# Sequence changes in a nanobody against a Nif11 domain-containing protein

The target is a Nif11 domain-containing protein from Pseudomonadota.

Target sequence (possibly a single domain of the protein): MLEKALQRDAESRYFEKEIKKFGEVLMAEPALVEKLDTTPTKSAFIDMYCDLAKERGISFSKSDLLIAVQEQKQGQDWIIPKKVLRMIADRF

Starting nanobody (VHH) sequence: DVQLVESGGGLVQAGGSLRLSCAASGFTIIDYPIYWGRQAPGKGREWVSGISAYDGITAYAKSVKGRFTISRDNAKNTLYLQMNNLKPEDTALYYCARQHEENPSELYWGQGTQVTVSS

In silico complex, binder last:
């Protein structure tokens, strides 16, 4: 019972580690943030965000990212750069 | 008054090339991210490519990467899209676009230039 609960918990929120990992990449690579700014719409931005993460072996879905953005706007730290949050807000 | 005017479209055979131009007025093109989009008949607008302000970092939709090249000529205040190895699915009305300063979720769009690729 405990082992199954721990495994289920790890699987349900594993994207937290992935999103935080990519957030640290973005903080370290300003050119990557500038590349995100080449997209004018929410859809294109989110597609590129996930694709850039995938190129670095970091995997999360579009819906996972939207959860993280919403929670960070509400005060939880997902390590999403402030500039990236602004870019997302500019497209909504 | 921000204005974007596209040109250079036309009819071309598959495998051919075209270069589109977007003449900008009312703002200095290097100061803003600028984009190309397209709209195929009966479909919504699709982002094609963008170039960032100042540093000129470029990006492309997967469907055009390796075939299309975005560039700008700051002296002429003009954005370009070089399109090589054109395919019938590239047939669309092509637009350049820029975000509004006060409402960045809104875009200025040009009237567009038609590109038609025959098989």
């Amino acid at each position: 019972m405990l082992e199954k609960a721990l495994q289920r918990d790890a699987e349900s929120r594993y994207f937290e580690k992935e999103i935080k990992k990519f957030g640290e990449v973005l903080m370290a690579e300003p050119a990557l943030v500038e590349k995100l700014d080449t997209t004018p719409t929410k859809s294109a931005f989110i597609d590129m965000y996930c694709d850039l993460a995938k190129e670095r072996g970091i995997s999360f879905s579009k819906s996972d990212l939207l959860i993280a953005v919403q929670e960070q706007k509400q005060g939880q730290d997902w390590i999403i750069p402030k500039k990236v949050l602004r870019m997302i807000a500019d497209r909504f | 008054d921000v204005q974007l005017v596209e040109s250079g479209g036309g009819l071309v055979q598959a495998g051919g090339s075209l270069r589109l131009s977007c003449a900008a007025s009312g703002f200095t093109i290097i100061d803003y991210p600028i984009y190309w989009g397209r709209q195929a008949p009966g479909k919504g607008r699709e982002w094609v490519s963008g170039i960032s302000a100042y540093d000129g970092i470029t990006a492309y939709a997967k469907s055009v990467k390796g075939r299309f090249t975005i560039s700008r000529d700051n002296a002429k205040n003009t954005l370009y899209l070089q399109m090589n190895n054109l395919k019938p699915e590239d047939t669309a009305l092509y637009y350049c676009a820029r975000q509004h300063e006060e409402n960045p979720s809104e875009l200025y769009w040009g009237q567009g230039t038609q590109v038609t690729v025959s098989s």

Every structure and effect on binding described here is predicted by computation, not measured.

## Step 1: P33→S and P104→R

Two binder prolines change together. P33 in CDR1 grazes target D37, and P104 in CDR3 rests against target D90.

The pair is predicted to be strongly damaging, so the starting design remains the parent, the best design so far. The variant has no reliable binding pose from which to read new contacts. Proline restricts the backbone, and removing two may loosen the loops, but neither change can be blamed individually.

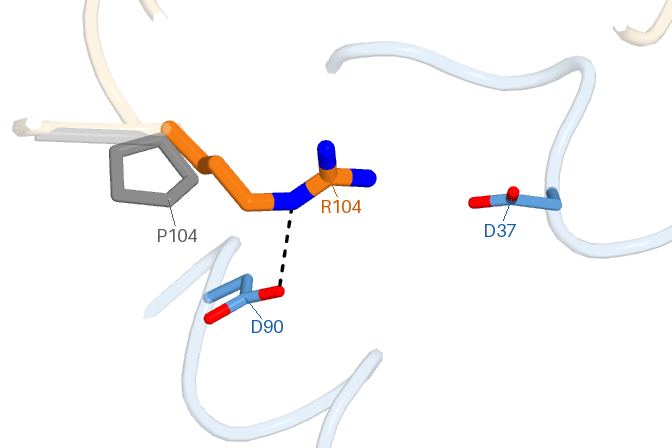
P104→R with target D37 and D90, showing the old side chain in gray, the new one in orange and target residues in blue. Here and below, any dashes link polar atoms that lie close in one sampled model; a bond that most other predictions lack is treated as absent in the text.

## Step 2: Y35→A and P104→A

Alanine replaces both binder Y35, a CDR1 residue lying against target T38, T39 and P40, and binder P104, which contacts target D90.

This step is predicted to be severely damaging, and the binder can no longer be placed with confidence. A methyl group cannot cover the surface that a tyrosine ring does, so lost packing is a plausible cause, although the proline change may contribute.

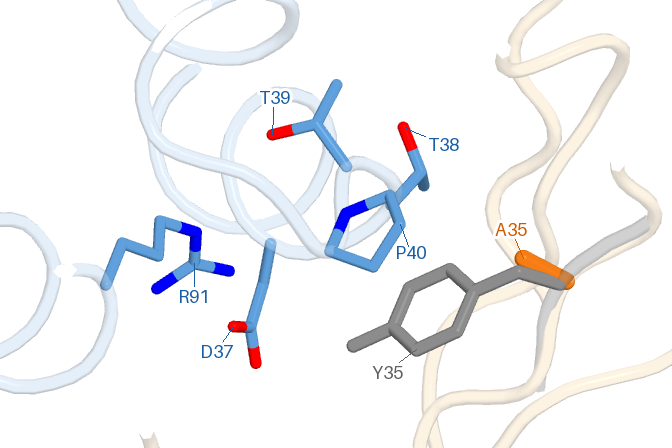
Y35→A overlaid on the parent's pose, with target D37, T38, T39, P40 and R91.

## Step 3: I51→N and I57→Y

Both changes fall in the binder's CDR2. I51 makes only marginal contact with target T38, whereas I57 sits against the target's helical residues A31, E34 and K35.

Together they are predicted to be highly damaging, and no dependable pose emerges. Asparagine may weaken the hydrophobic support of the loop, or tyrosine may be too large for the space beside the helix.

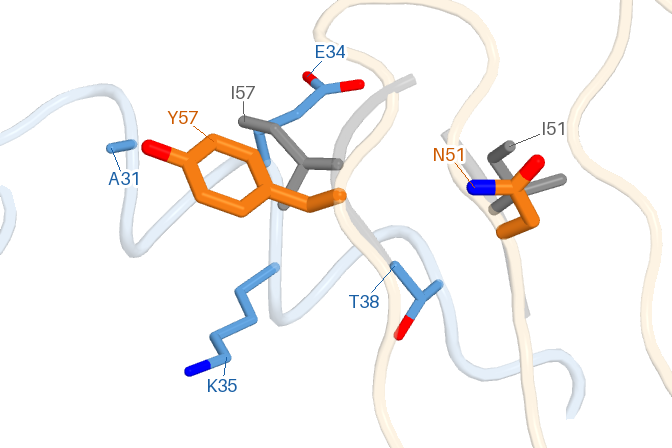
I57→Y and I51→N with target A31, E34, K35 and T38.

## Step 4: S52→R and S105→K

Long, positively charged residues replace two binder serines. S52 in CDR2 brushes target E34 and T38, and S105 in CDR3 forms a backbone-to-backbone hydrogen bond with target D90.

The combination is predicted to be strongly damaging and leaves the binding geometry unresolved. Nearby acidic residues do not guarantee a salt bridge, and the arginine may simply lack room.

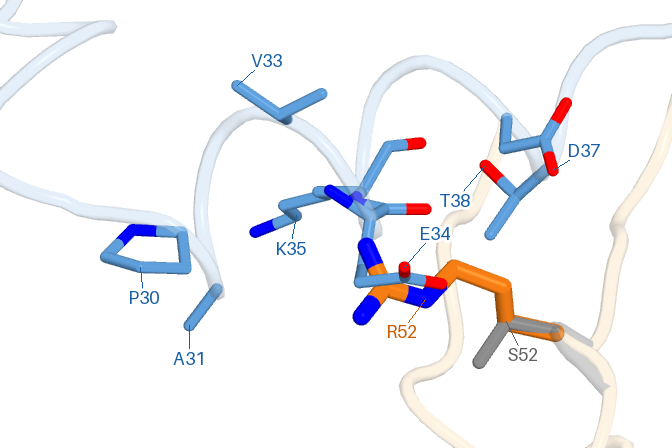
S52→R overlaid on the parent's pose, with target P30, A31, V33, E34, K35, D37 and T38.

## Step 5: Y35→S and L107→F

This step alters two binder residues that meet target P40: Y35, which also covers target T38 and T39, and L107 in CDR3.

Relative to the parent, it is predicted to be severely damaging. The new contacts cannot be assigned. Serine probably gives up the packing of the tyrosine ring, and an aromatic residue at 107 either fails to compensate or adds a problem of its own.

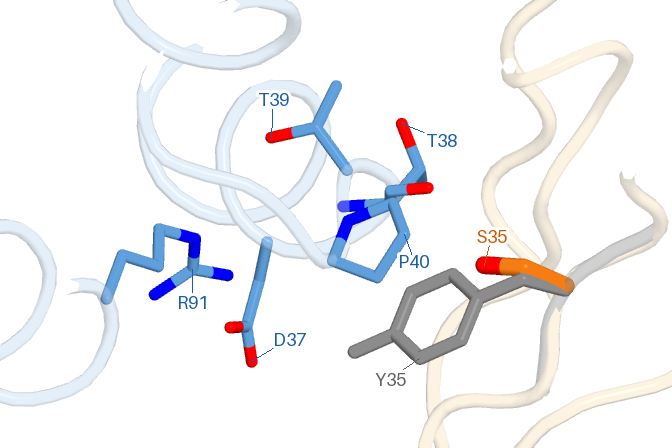
Y35→S overlaid on the parent's pose, with target D37, T38, T39, P40 and R91.

## Step 6: S52→R and S105→G

Binder S52, in light contact with target E34 and T38, again becomes arginine. Binder S105, whose backbone bonds to that of target D90, now becomes glycine.

These changes are predicted to be highly damaging, with no trustworthy pose. Sharing S52→R with step 4 makes the arginine a suspect, but glycine could also destabilize CDR3 by adding flexibility.

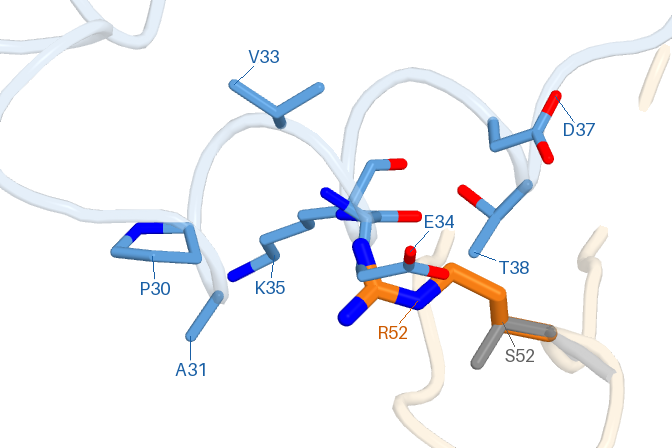
S52→R in this variant, superimposed on the parent's pose with target P30, A31, V33, E34, K35, D37 and T38.

## Step 7: A53→G

A single change removes the methyl group of binder A53, a CDR2 residue with no persistent target contact.

It is predicted to be strongly damaging, and the binder's placement becomes uncertain. The contacts do not explain this result. One possibility is that glycine lets CDR2 stray from the shape that presents its other residues to the target.

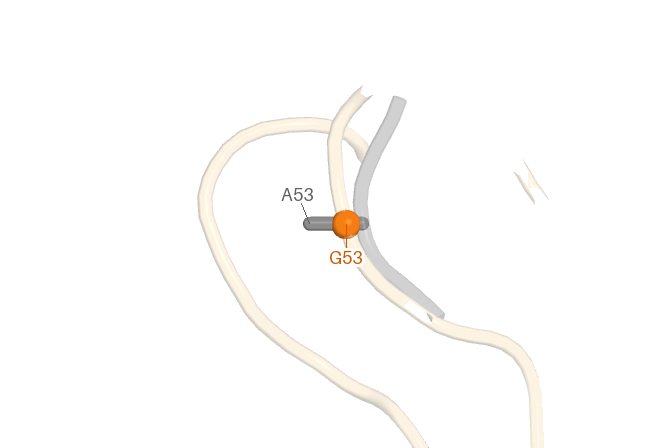
A53→G, with no target residue near enough to be drawn.

## Step 8: Y35→H and G50→N

Histidine replaces binder Y35 over target T38, T39 and P40. Binder G50 in CDR2, which just reaches target T38, becomes asparagine.

The pair is predicted to be severely damaging and yields no well-defined complex. The smaller, more polar histidine ring may be a poor substitute for tyrosine, or a side chain at position 50 may crowd target T38.

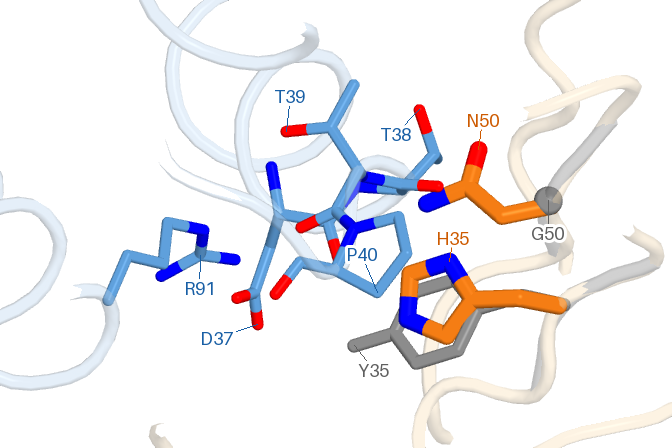
Y35→H and G50→N overlaid on the parent's pose, with target D37, T38, T39, P40 and R91.

## Step 9: Y35→D and I57→L

Binder Y35, against target T38, T39 and P40, becomes aspartate. Binder I57, against target A31, E34 and K35, becomes its isomer leucine.

This step is predicted to be highly damaging, again without a reliable pose. Aspartate would put a negative charge near target D37 while removing the ring. All four replacements of Y35 fare poorly, which suggests that the tyrosine matters, though each comes with a second change.

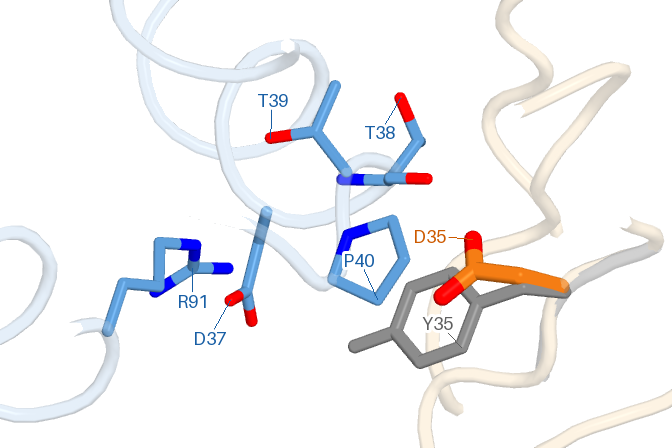
Y35→D overlaid on the parent's pose, with target D37, T38, T39, P40 and R91.

## Step 10: T58→W

Binder T58 in CDR2, which skims target K35 and T38, is exchanged for tryptophan.

The change is predicted to be damaging, though less so than those before it. The variant cannot be positioned confidently. The large indole ring probably fits poorly here or disturbs the neighboring binder residues I57 and A59, both of which lie against the target.

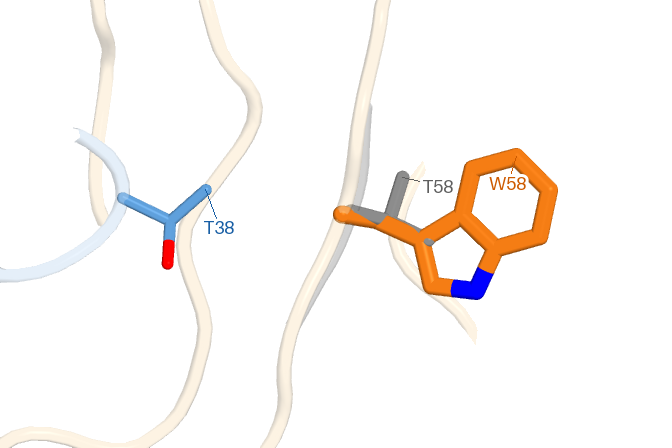
T58→W with target T38.

## Step 11: T58→S

The same binder threonine, lightly touching target K35 and T38, becomes serine.

This change is predicted to be tolerated, leaving the design about level with the parent, and it is not carried forward. S58 keeps the same faint contacts. Serine retains the hydroxyl and lacks only a methyl group, so that methyl appears to contribute little.

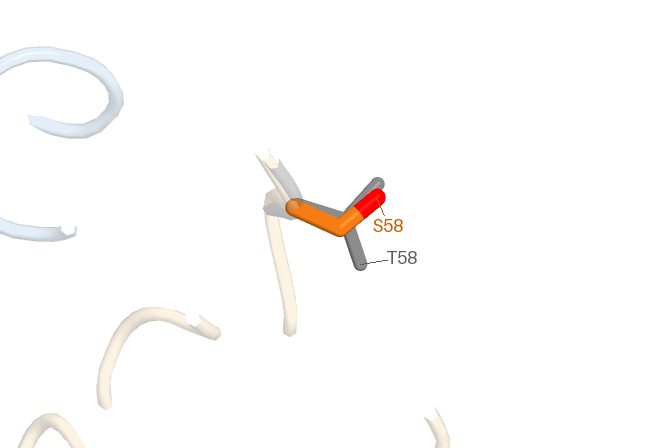
T58→S, with no target residue close enough to be shown.

## Step 12: Q99→R

Arginine replaces binder Q99, a CDR3 residue in marginal contact with target P40, D90 and R91.

The change is predicted to be strongly advantageous, and the variant becomes the parent. R99 forms hydrogen bonds to the backbones of target P40 and D90 and lies against target R91. Its length and its guanidinium donors probably let it bridge the target's loop and helix where glutamine falls short. That gain appears to outweigh any repulsion from the positive charge of target R91.

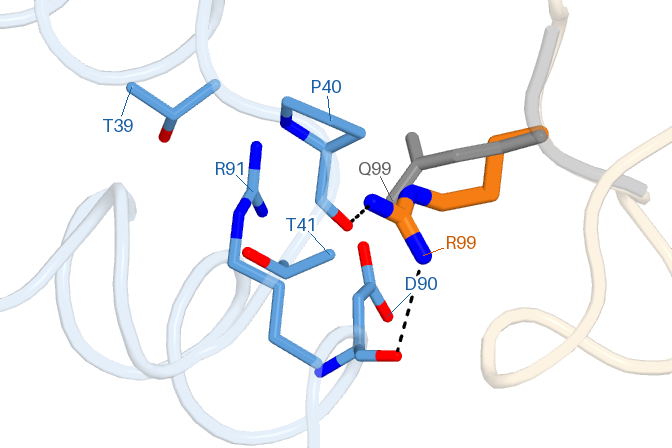
Q99→R with target T39, P40, T41, D90 and R91.

## Step 13: G50→R and I57→L

On the parent carrying R99, two CDR2 residues change. Binder G50 grazes target T38, and binder I57 rests on target A31, E34 and K35.

The result is predicted to be severely damaging, with no dependable binding geometry. Arginine may not fit where glycine sits. However, I57→L also appears in step 9, and its different branching could spoil the fit against the helix.

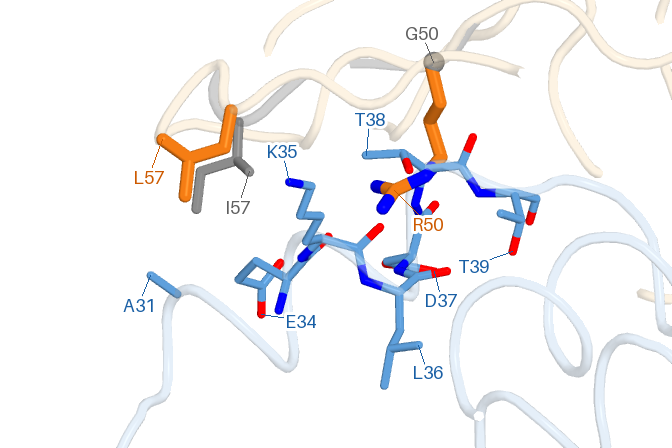
I57→L and G50→R overlaid on the parent's pose, with target A31, E34, K35, L36, D37, T38 and T39.

## Step 14: G50→S and L107→I

Binder G50, at the edge of contact with target T38, gains a small polar side chain. Binder L107, against target P40, becomes isoleucine.

Although chemically modest, the pair is predicted to be strongly damaging, and its contacts remain undefined. With steps 8 and 13, this suggests that position 50 has little room for any side chain. No step isolates that effect, and the altered shape at 107 may also matter.

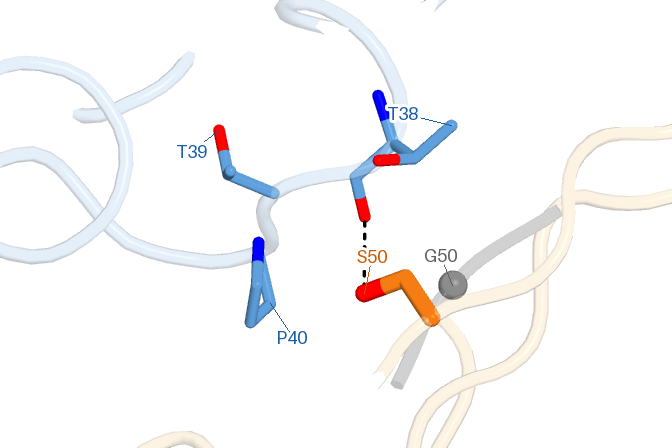
G50→S with target T38, T39 and P40.

## Step 15: S52→L and R99→I

Hydrophobic residues replace binder S52, which brushes target E34 and T38, and binder R99, which bonds to the backbones of target P40 and D90 and leans on target R91.

This combination is predicted to be highly damaging, and no credible pose results. An isoleucine side chain cannot donate hydrogen bonds, so it probably forfeits the gain of step 12. Leucine may also be too bulky at position 52, as suspected for arginine.

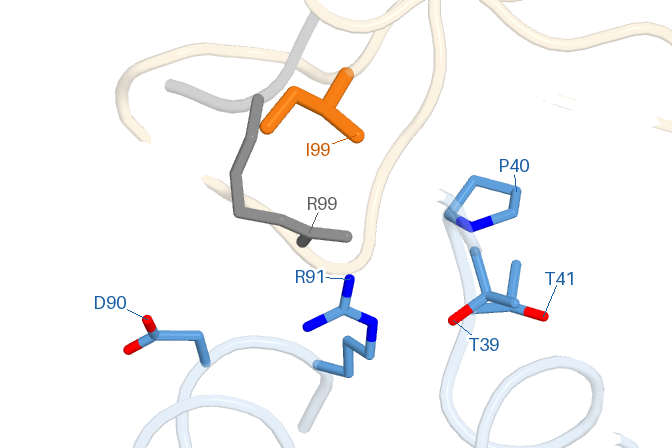
R99→I with target T39, P40, T41, D90 and R91.

## Step 16: I30→K and P104→R

Binder I30 in CDR1, which has no lasting target contact, becomes lysine. Binder P104, resting against target D90, becomes arginine.

The pair is predicted to be advantageous, and both changes are kept. K30 makes no steady contact, while R104 preserves the packing against target D90 and adds a salt bridge to it. Binder R99 and S105 both lose their hydrogen bonds to the backbone of target D90.

The salt bridge plausibly outweighs these losses, but its effect is not separated from that of K30. P104→R also occurs in the unfavorable step 1, alongside P33→S and without R99, so the accompanying sequence appears to matter.

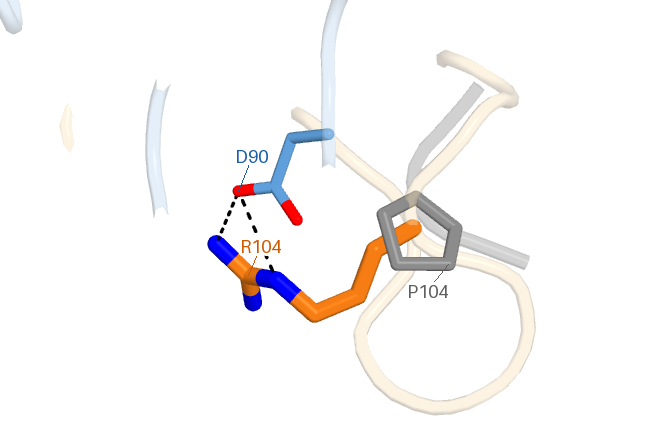
P104→R with target D90.

## The best design

The best design overall carries I30→K, Q99→R and P104→R. Together these changes are predicted to be strongly advantageous relative to the start, and the interface is modelled with moderate confidence.

Final sequence: DVQLVESGGGLVQAGGSLRLSCAASGFTIKDYPIYWGRQAPGKGREWVSGISAYDGITAYAKSVKGRFTISRDNAKNTLYLQMNNLKPEDTALYYCARRHEENRSELYWGQGTQVTVSS

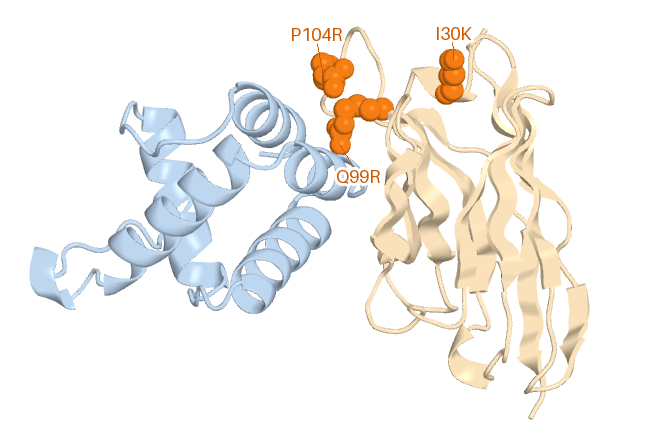
The whole final complex, with the target in pale blue, the binder in pale orange and side chains that differ from the start as orange spheres.

## What the target wants from a binder

The predictions favor aromatic and aliphatic packing around target T38, T39 and P40. Binder Y35 and framework W47 cover this stretch, and binder L107 adds contact with P40. W47 also reaches target A44 and M48 and hydrogen-bonds to the backbone of target T38. Along the adjoining helix, binder I57 meets target A31, E34 and K35, and the small A59 meets target K35 and T38.

They also favor long, basic side chains at particular binder sites. Arginine at 99, the only isolated improvement, bonds to the backbone of target P40. R104 pairs with target D90, and framework K62 pairs with target D51. W47, A59 and K62 are never varied, so their roles rest on modelled contacts alone.

The predictions disfavor glycine at binder position 53 and tryptophan at 58, where threonine or serine serves. On the weaker evidence of paired changes, they also argue against replacing binder P33, Y35, I51, I57 or L107, and against enlarging G50 or S52.